# Designing a minibinder against acylphosphatase

The target is acylphosphatase from Clostridium.

Target sequence: MVRYYIIVDGRVQGVGFRFFCTMTARKYDLTGWVRNMENGMVEMEVQGDDSSITKYIKDIKKGNRFIRVDELYQKKIEILPNERTFTEKY

Starting binder: MPEPSYEEVEAMLKKQLSPEEYEQLLNAFKTGDPDLFQELLKKVPGVSIDDAVDFAQEKHFAEEANQ

Co-folded model of the target and the binder:
């Protein structure tokens, strides 16, 4: 069980990226949250099994035809016990 | 296994969802309602989450670009 703080830059706001992240996180049984930043980047915290987070990060970096990830920063942080959902924040 | 085409995904969604449920699926993407989106997808076992999200993005942004 690990937790990461992640910041993503690119074509990631207004293109369905937060929804994409939310659904992808739920596919891998990850918990956390994702939010747009005022500077046009997207920030998130994601928690779960280490191999599942590796797959999650690979999938979001790949994006799709509407989403382009140019830069991704990640930092391991303390886990949050008893987190059960992955949600969009506003 | 080959990926389903956009048309194949659309056909499966429309076949297994009512017209109302189909519109709710598109609106769940548009408004950011992942719980509703997942609930509706349970009714369409032949369509993966990845394929449904790709479809919803294509549908939404293609419609926005038509004007």
């Amino acid at each position: 069980m690990v937790r990461y703080y992640i910041i993503v830059d690119g074509r990631v706001q207004g293109v369905g990226f937060r929804f994409f992240c939310t659904m992808t996180a739920r596919k891998y049984d990850l918990t956390g949250w994702v939010r747009n930043m005022e500077n046009g980047m997207v920030e998130m915290e994601v928690q779960g099994d280490d191999s599942s987070i590796t797959k999650y990060i690979k999938d979001i970096k790949k994006g799709n035809r509407f989403i382009r990830v140019d830069e991704l920063y990640q930092k391991k942080i303390e886990i949050l016990p008893n987190e059960r959902t992955f949600t969009e924040k506003y | 296994m080959p990926e389903p085409s956009y048309e194949e995904v659309e056909a499966m969604l429309k076949k297994q969802l009512s017209p109302e449920e189909y519109e709710q699926l598109l609106n769940a993407f548009k408004t950011g309602d992942p719980d509703l989106f997942q609930e509706l997808l349970k009714k369409v076992p032949g369509v993966s989450i990845d394929d449904a999200v790709d479809f919803a993005q294509e549908k939404h942004f293609a419609e926005e670009a038509n004007q």

All structures and binding outcomes here are computed, not measured.

## Variant 1

Problem: Binder Gln38 touches target Met23 and hydrogen-bonds to target Arg26, while binder Asp50 salt-bridges target Lys27. What do Gln38 to Glu and Asp50 to Leu achieve?

Solution: Predicted binding is about unchanged. Glu38 salt-bridges target Arg26, and Leu50 trades the Lys27 bridge for contact with target Phe20, so the effects may cancel. The starting binder remains the baseline, the best design so far, which changes only when a variant beats it.

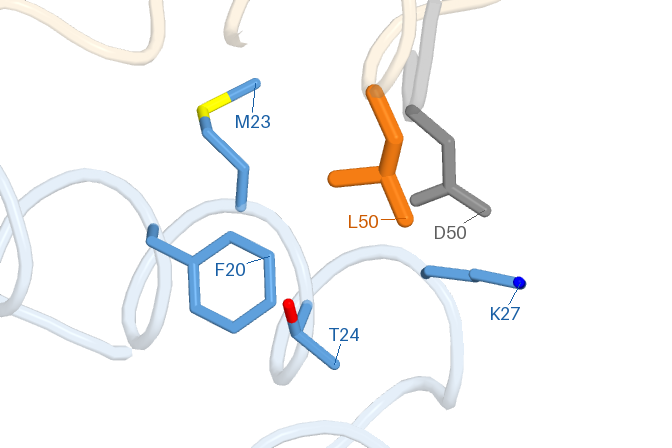
Asp50 to Leu, with the old side chain gray, the new one orange, and target Phe20, Met23, Thr24 and Lys27 blue. Throughout, dashed lines are the polar contacts of just the one model drawn; only those that persist from model to model count as bonds in the text.

## Variant 2

Problem: Binder Phe29 rests on target Gly16 and Phe19; binder Asp50 and Glu58 pair with target Lys27 and Arg65, respectively. How do Phe29 to Tyr, Asp50 to Ser and Glu58 to Met fare?

Solution: The variant is inferior by the score. It has no reliable modelled placement, though removing two salt bridges is a plausible cost.

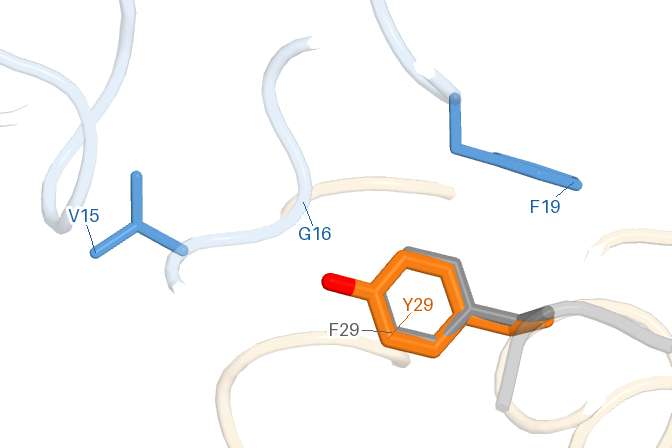
Phe29 to Tyr beside target Val15, Gly16 and Phe19.

## Variant 3

Problem: Binder Val53 touches target Phe19 and Met23. What if Val53 to Ile joins Gln38 to Glu and Asp50 to Thr, which alter partners of target Arg26 and Lys27?

Solution: Binding is predicted to be weaker. The modelled complex is too uncertain to show why.

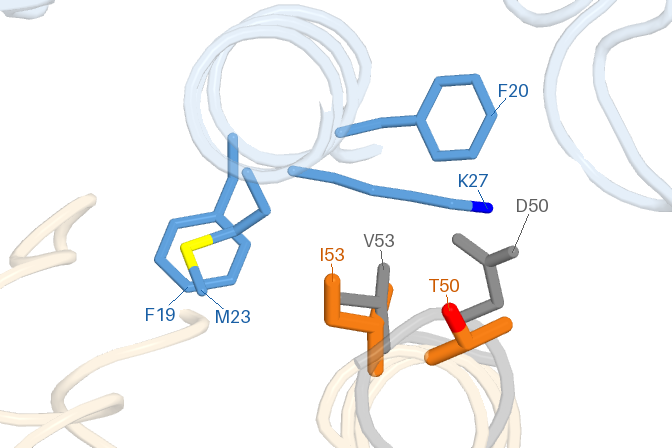
Val53 to Ile and Asp50 to Thr with target Phe19, Phe20, Met23 and Lys27.

## Variant 4

Problem: Binder Asp54 only grazes target Asn64, and binder Gln38 hydrogen-bonds to target Arg26. What follows from Asp54 to Glu with Gln38 to Glu?

Solution: A predicted gain makes this the baseline. Glu38 salt-bridges target Arg26, and Glu54 lies against target Arg65 and Phe66, while binder Glu58 stops packing against that arginine. The extra methylene at 54 probably supplies useful reach, but neither substitution is tested alone.

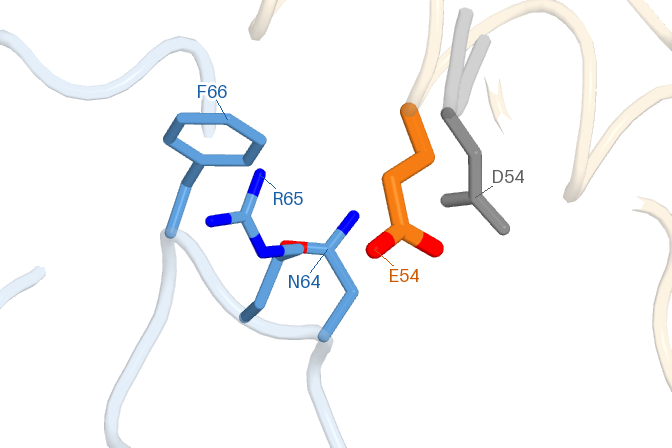
Asp54 to Glu beside target Asn64, Arg65 and Phe66.

## Variant 5

Problem: Binder Tyr6, in helix 1, has no lasting target contact. Does Tyr6 to Asp matter?

Solution: The variant is predicted to bind more tightly and becomes the baseline. Asp6 forms a salt bridge with target Arg65, the likely source of this single substitution's benefit.

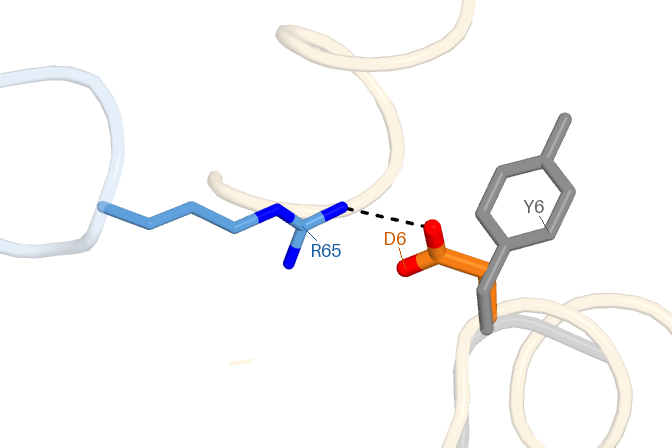
Tyr6 to Asp with target Arg65.

## Variant 6

Problem: Binder Glu54 now salt-bridges target Arg65 and touches its neighbours. Binder Gln57 hydrogen-bonds to the target's Val15 backbone and Asn64. How do Glu54 to Asp and Gln57 to Met fare?

Solution: The predicted loss is large. Asp54 scarcely reaches target Asn64, and binder Phe61 loses target Gly14. Met57 contacts target Gly16, Asn64, Phe66 and Ile67 without hydrogen bonding. Shorter reach and lost polar bonds may both contribute.

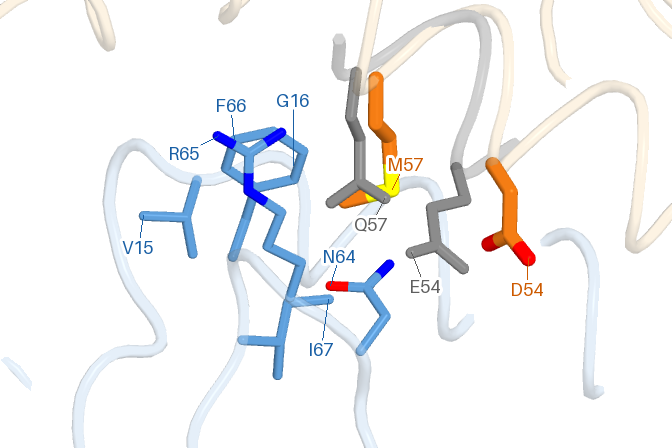
Gln57 to Met and Glu54 to Asp with target Val15, Asn64, Arg65 and Phe66.

## Variant 7

Problem: Binder Pro34 sits against target Phe19, Thr22 and Arg26, binder Glu54 pairs with target Arg65, and binder Ala65 lacks steady contacts. What do Pro34 to Tyr, Glu54 to Asn and Ala65 to Glu bring?

Solution: By the score, the variant is far inferior. Tyr34 adds target Met23 and a hydrogen bond to target Glu88, but Asn54 hardly makes contact and binder Phe29 loses target Gly16. Glu65 remains unengaged. The lost salt bridge and packing may outweigh the additions.

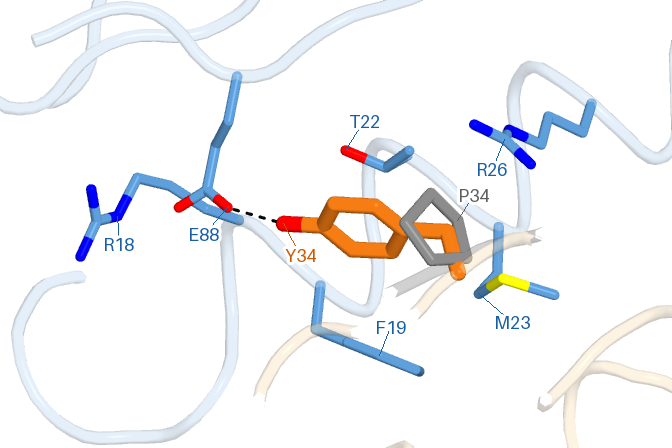
Pro34 to Tyr with target Phe19, Thr22, Met23, Arg26 and Glu88.

## Variant 8

Problem: Binder Gln57 hydrogen-bonds to target Val15 and Asn64, while binder Phe61 covers target Gly14, Val15 and Phe66. What happens with Gln57 to Arg and Phe61 to Val?

Solution: Much weaker binding is predicted, with no dependable arrangement of the complex. Arginine may fit glutamine's site poorly, and valine offers less surface than an aromatic ring.

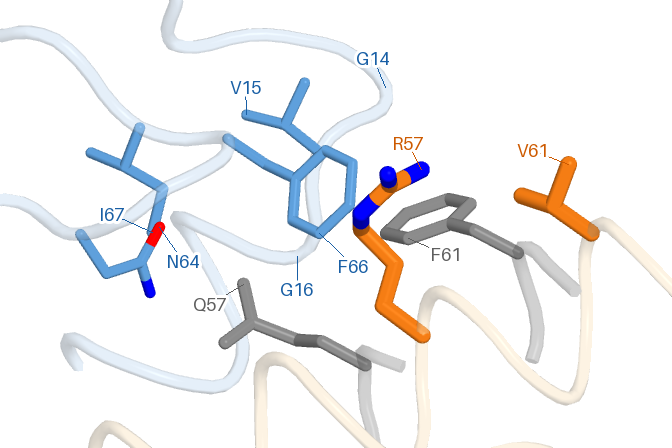
Gln57 to Arg and Phe61 to Val with target Gly14, Val15, Asn64 and Phe66.

## Variant 9

Problem: Binder Asp50 pairs with target Lys27 but lies near the like-charged target Asp59. Binder Glu3 and Leu36 have no stable target contacts. How do Glu3 to Pro, Leu36 to Ile and Asp50 to Leu fare?

Solution: This variant is superior by the score, and all three substitutions enter the baseline. Only Leu50 engages the target, at Phe20 and Thr24, plausibly replacing repulsion with nonpolar packing. Credit is uncertain, since variant 1 also contains Leu50 and shows no gain.

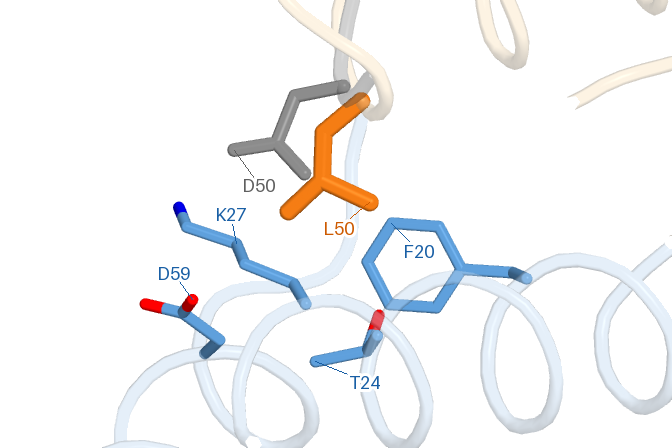
Asp50 to Leu with target Phe20, Thr24, Lys27 and Asp59.

## Variant 10

Problem: Binder Gly32 brushes target Phe19, which binder Pro34 and Phe37 contact more fully; Phe37 also meets target Met23. What results from Gly32 to Phe, Pro34 to Asp and Phe37 to Trp?

Solution: A large predicted loss results. Phe32 reaches target Phe19 and Glu88, Trp37 keeps the same partners, and Asp34 salt-bridges target Arg26 but leaves Phe19. The contacts give no clear explanation, though a charge beside this nonpolar patch may be costly.

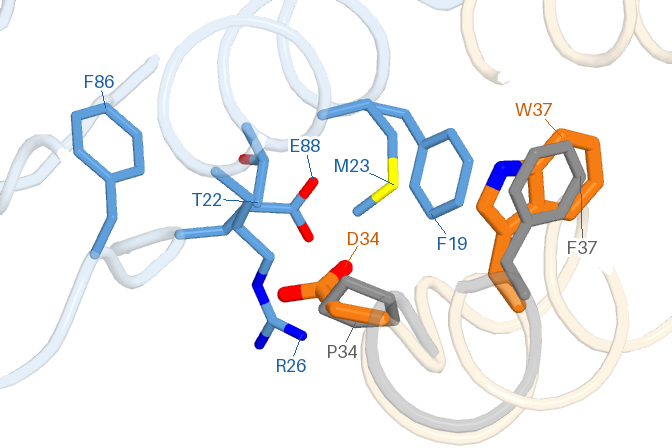
Pro34 to Asp and Phe37 to Trp with target Phe19, Met23 and Arg26.

## Variant 11

Problem: Binder Leu50 touches target Phe20 and Thr24, binder Gln57 bonds to target Val15 and Asn64, and binder Glu58 pairs with target Arg65. What about Leu50 to Glu, Gln57 to Leu and Glu58 to Gln?

Solution: The variant is predicted to bind far more weakly. Glu50 bridges to target Lys27 but approaches target Asp59. Leu57 and Gln58 still touch the target, without the former hydrogen bonds and salt bridge. Repulsion and lost polar bonds could both matter.

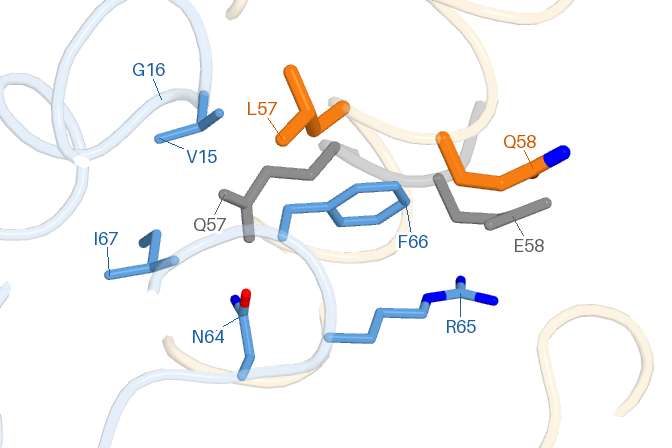
Gln57 to Leu and Glu58 to Gln with target Val15, Asn64, Arg65 and Phe66.

## Variant 12

Problem: Binder Asp6 and Asp35 salt-bridge target Arg65 and Arg26, respectively; binder Asp33 skims target Phe19. What do Asp6 to Gln, Asp33 to Leu and Asp35 to Tyr do?

Solution: Together they bring a large predicted loss. Gln6 disengages, Leu33 stays marginal, and Tyr35 leans on target Arg26. That packing seems a poor exchange for two salt bridges.

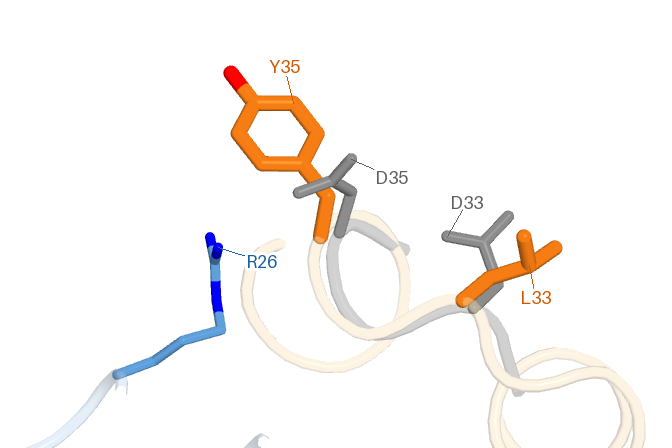
Asp35 to Tyr and Asp33 to Leu with target Arg26.

## Variant 13

Problem: Binder Ile49, in helix 4, touches target Met23. How does Ile49 to Trp compare?

Solution: The two are about level by the score, so Ile49 stays. Trp49 also reaches target Arg26 and Lys27, suggesting that extra contact here adds little.

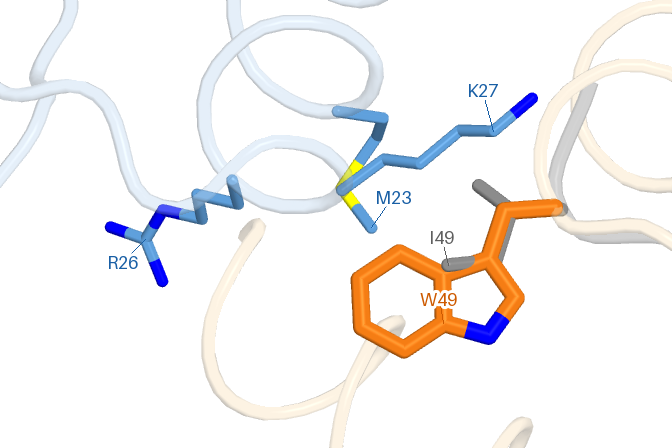
Ile49 to Trp with target Met23, Arg26 and Lys27.

## Variant 14

Problem: Binder Phe29 and Pro34 both contact target Phe19, and binder Gln57 bonds to target Val15 and Asn64. What follows from Phe29 to Gln, Pro34 to His and Gln57 to Met?

Solution: Predicted binding weakens. His34 hydrogen-bonds to target Glu88, and binder Glu54 to the target's Arg65 backbone. However, Gln29 loses target Gly16 and Met57 lacks glutamine's hydrogen bonds, losses that may outweigh the new bonds.

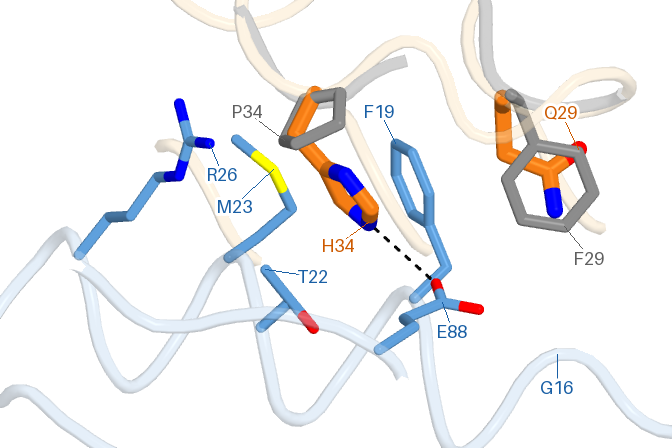
Pro34 to His and Phe29 to Gln with target Gly16, Phe19 and Glu88.

## Variant 15

Problem: With binder Pro34 against target Phe19, Thr22 and Arg26, and binder Gln57 bonded to the target's loops, how do Pro34 to Asp and Gln57 to Leu fare?

Solution: The pair is far inferior by the score, and the binder cannot be placed with confidence. Both substitutions appear in earlier large losses, but their separate costs are unknown.

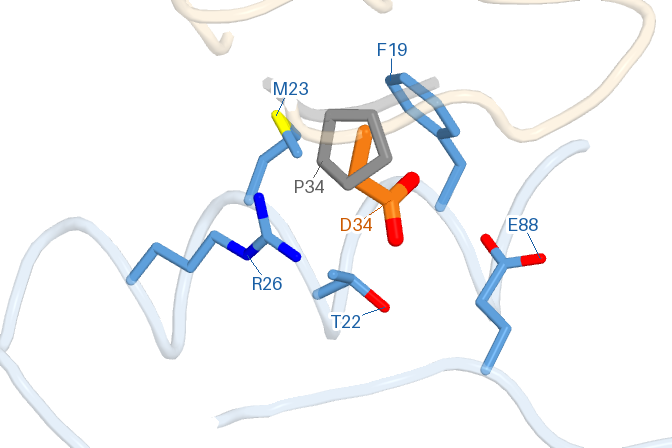
Pro34 to Asp with target Phe19, Thr22 and Arg26.

## Variant 16

Problem: Binder Asp6 pairs with target Arg65, and binder Asp35 and Glu38 with target Arg26. What is the effect of Asp6 to Gly, Asp35 to Val and Glu38 to Lys?

Solution: Binding is predicted to be much weaker. All three salt bridges vanish, with Val35 and Lys38 only grazing the target. Lost charge complementarity is the likely cause.

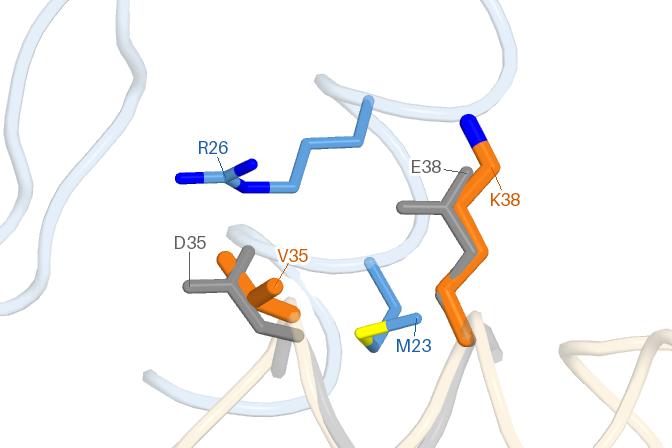
Glu38 to Lys and Asp35 to Val with target Met23 and Arg26.

## Variant 17

Problem: Binder Gln24 and Leu25 in helix 2, and Gly46 in a loop, make no persistent target contact. Do Gln24 to Arg, Leu25 to Phe and Gly46 to Glu matter?

Solution: They give a predicted gain and join the baseline. None steadily touches the target, so the contacts leave this unexplained.

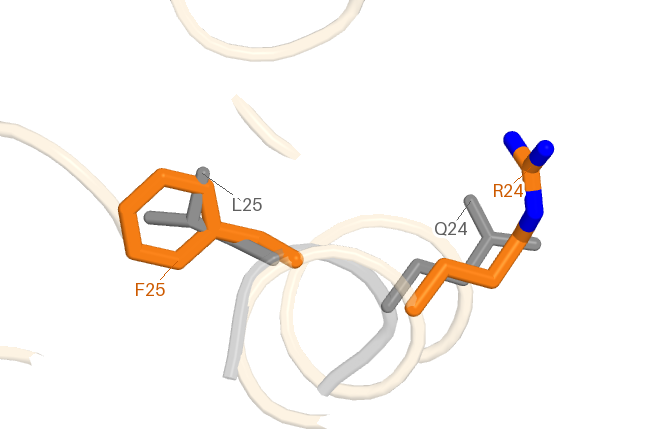
Gln24 to Arg and Leu25 to Phe, with no target residue near enough to draw.

## What the target wants

Variant 17 is the best overall, far superior to the start by the score. It accumulates the substitutions of variants 4, 5, 9 and 17.

Final binder: MPPPSDEEVEAMLKKQLSPEEYERFLNAFKTGDPDIFEELLKKVPEVSILDAVEFAQEKHFAEEANQ

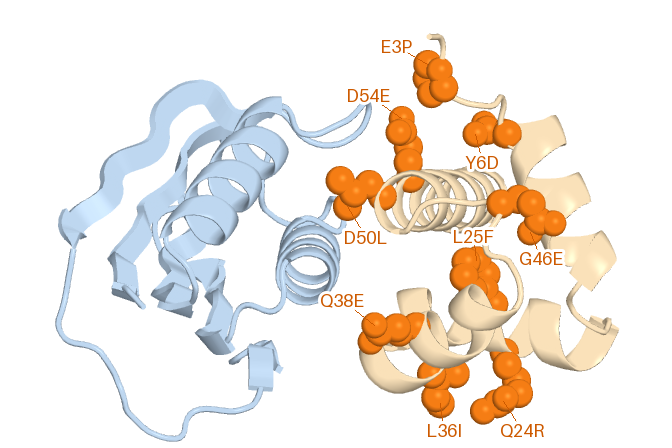
The final complex, with the target pale blue, the binder pale orange, and side chains differing from the start as orange spheres.

The predictions favor nonpolar side chains over the target's Phe19, Phe20 and Met23, supplied by binder Phe29, Pro34, Phe37, Ile49, Leu50 and Val53. Around these they favor acids: binder Asp35 and Glu38 facing target Arg26, and binder Asp6, Glu54 and Glu58 facing target Arg65. Only the benefit of Asp6 is shown in isolation.

At the target's loops, the favored binder keeps Gln57 for hydrogen bonds to target Val15 and Asn64, and aromatic Phe61 against target Val15 and Phe66. Every variant replacing binder Gln57 or Pro34 is a predicted loss, although always alongside other substitutions. The predictions also argue against stripping the acids that face the arginines, shortening binder Glu54, or adding bulk merely to make more contacts.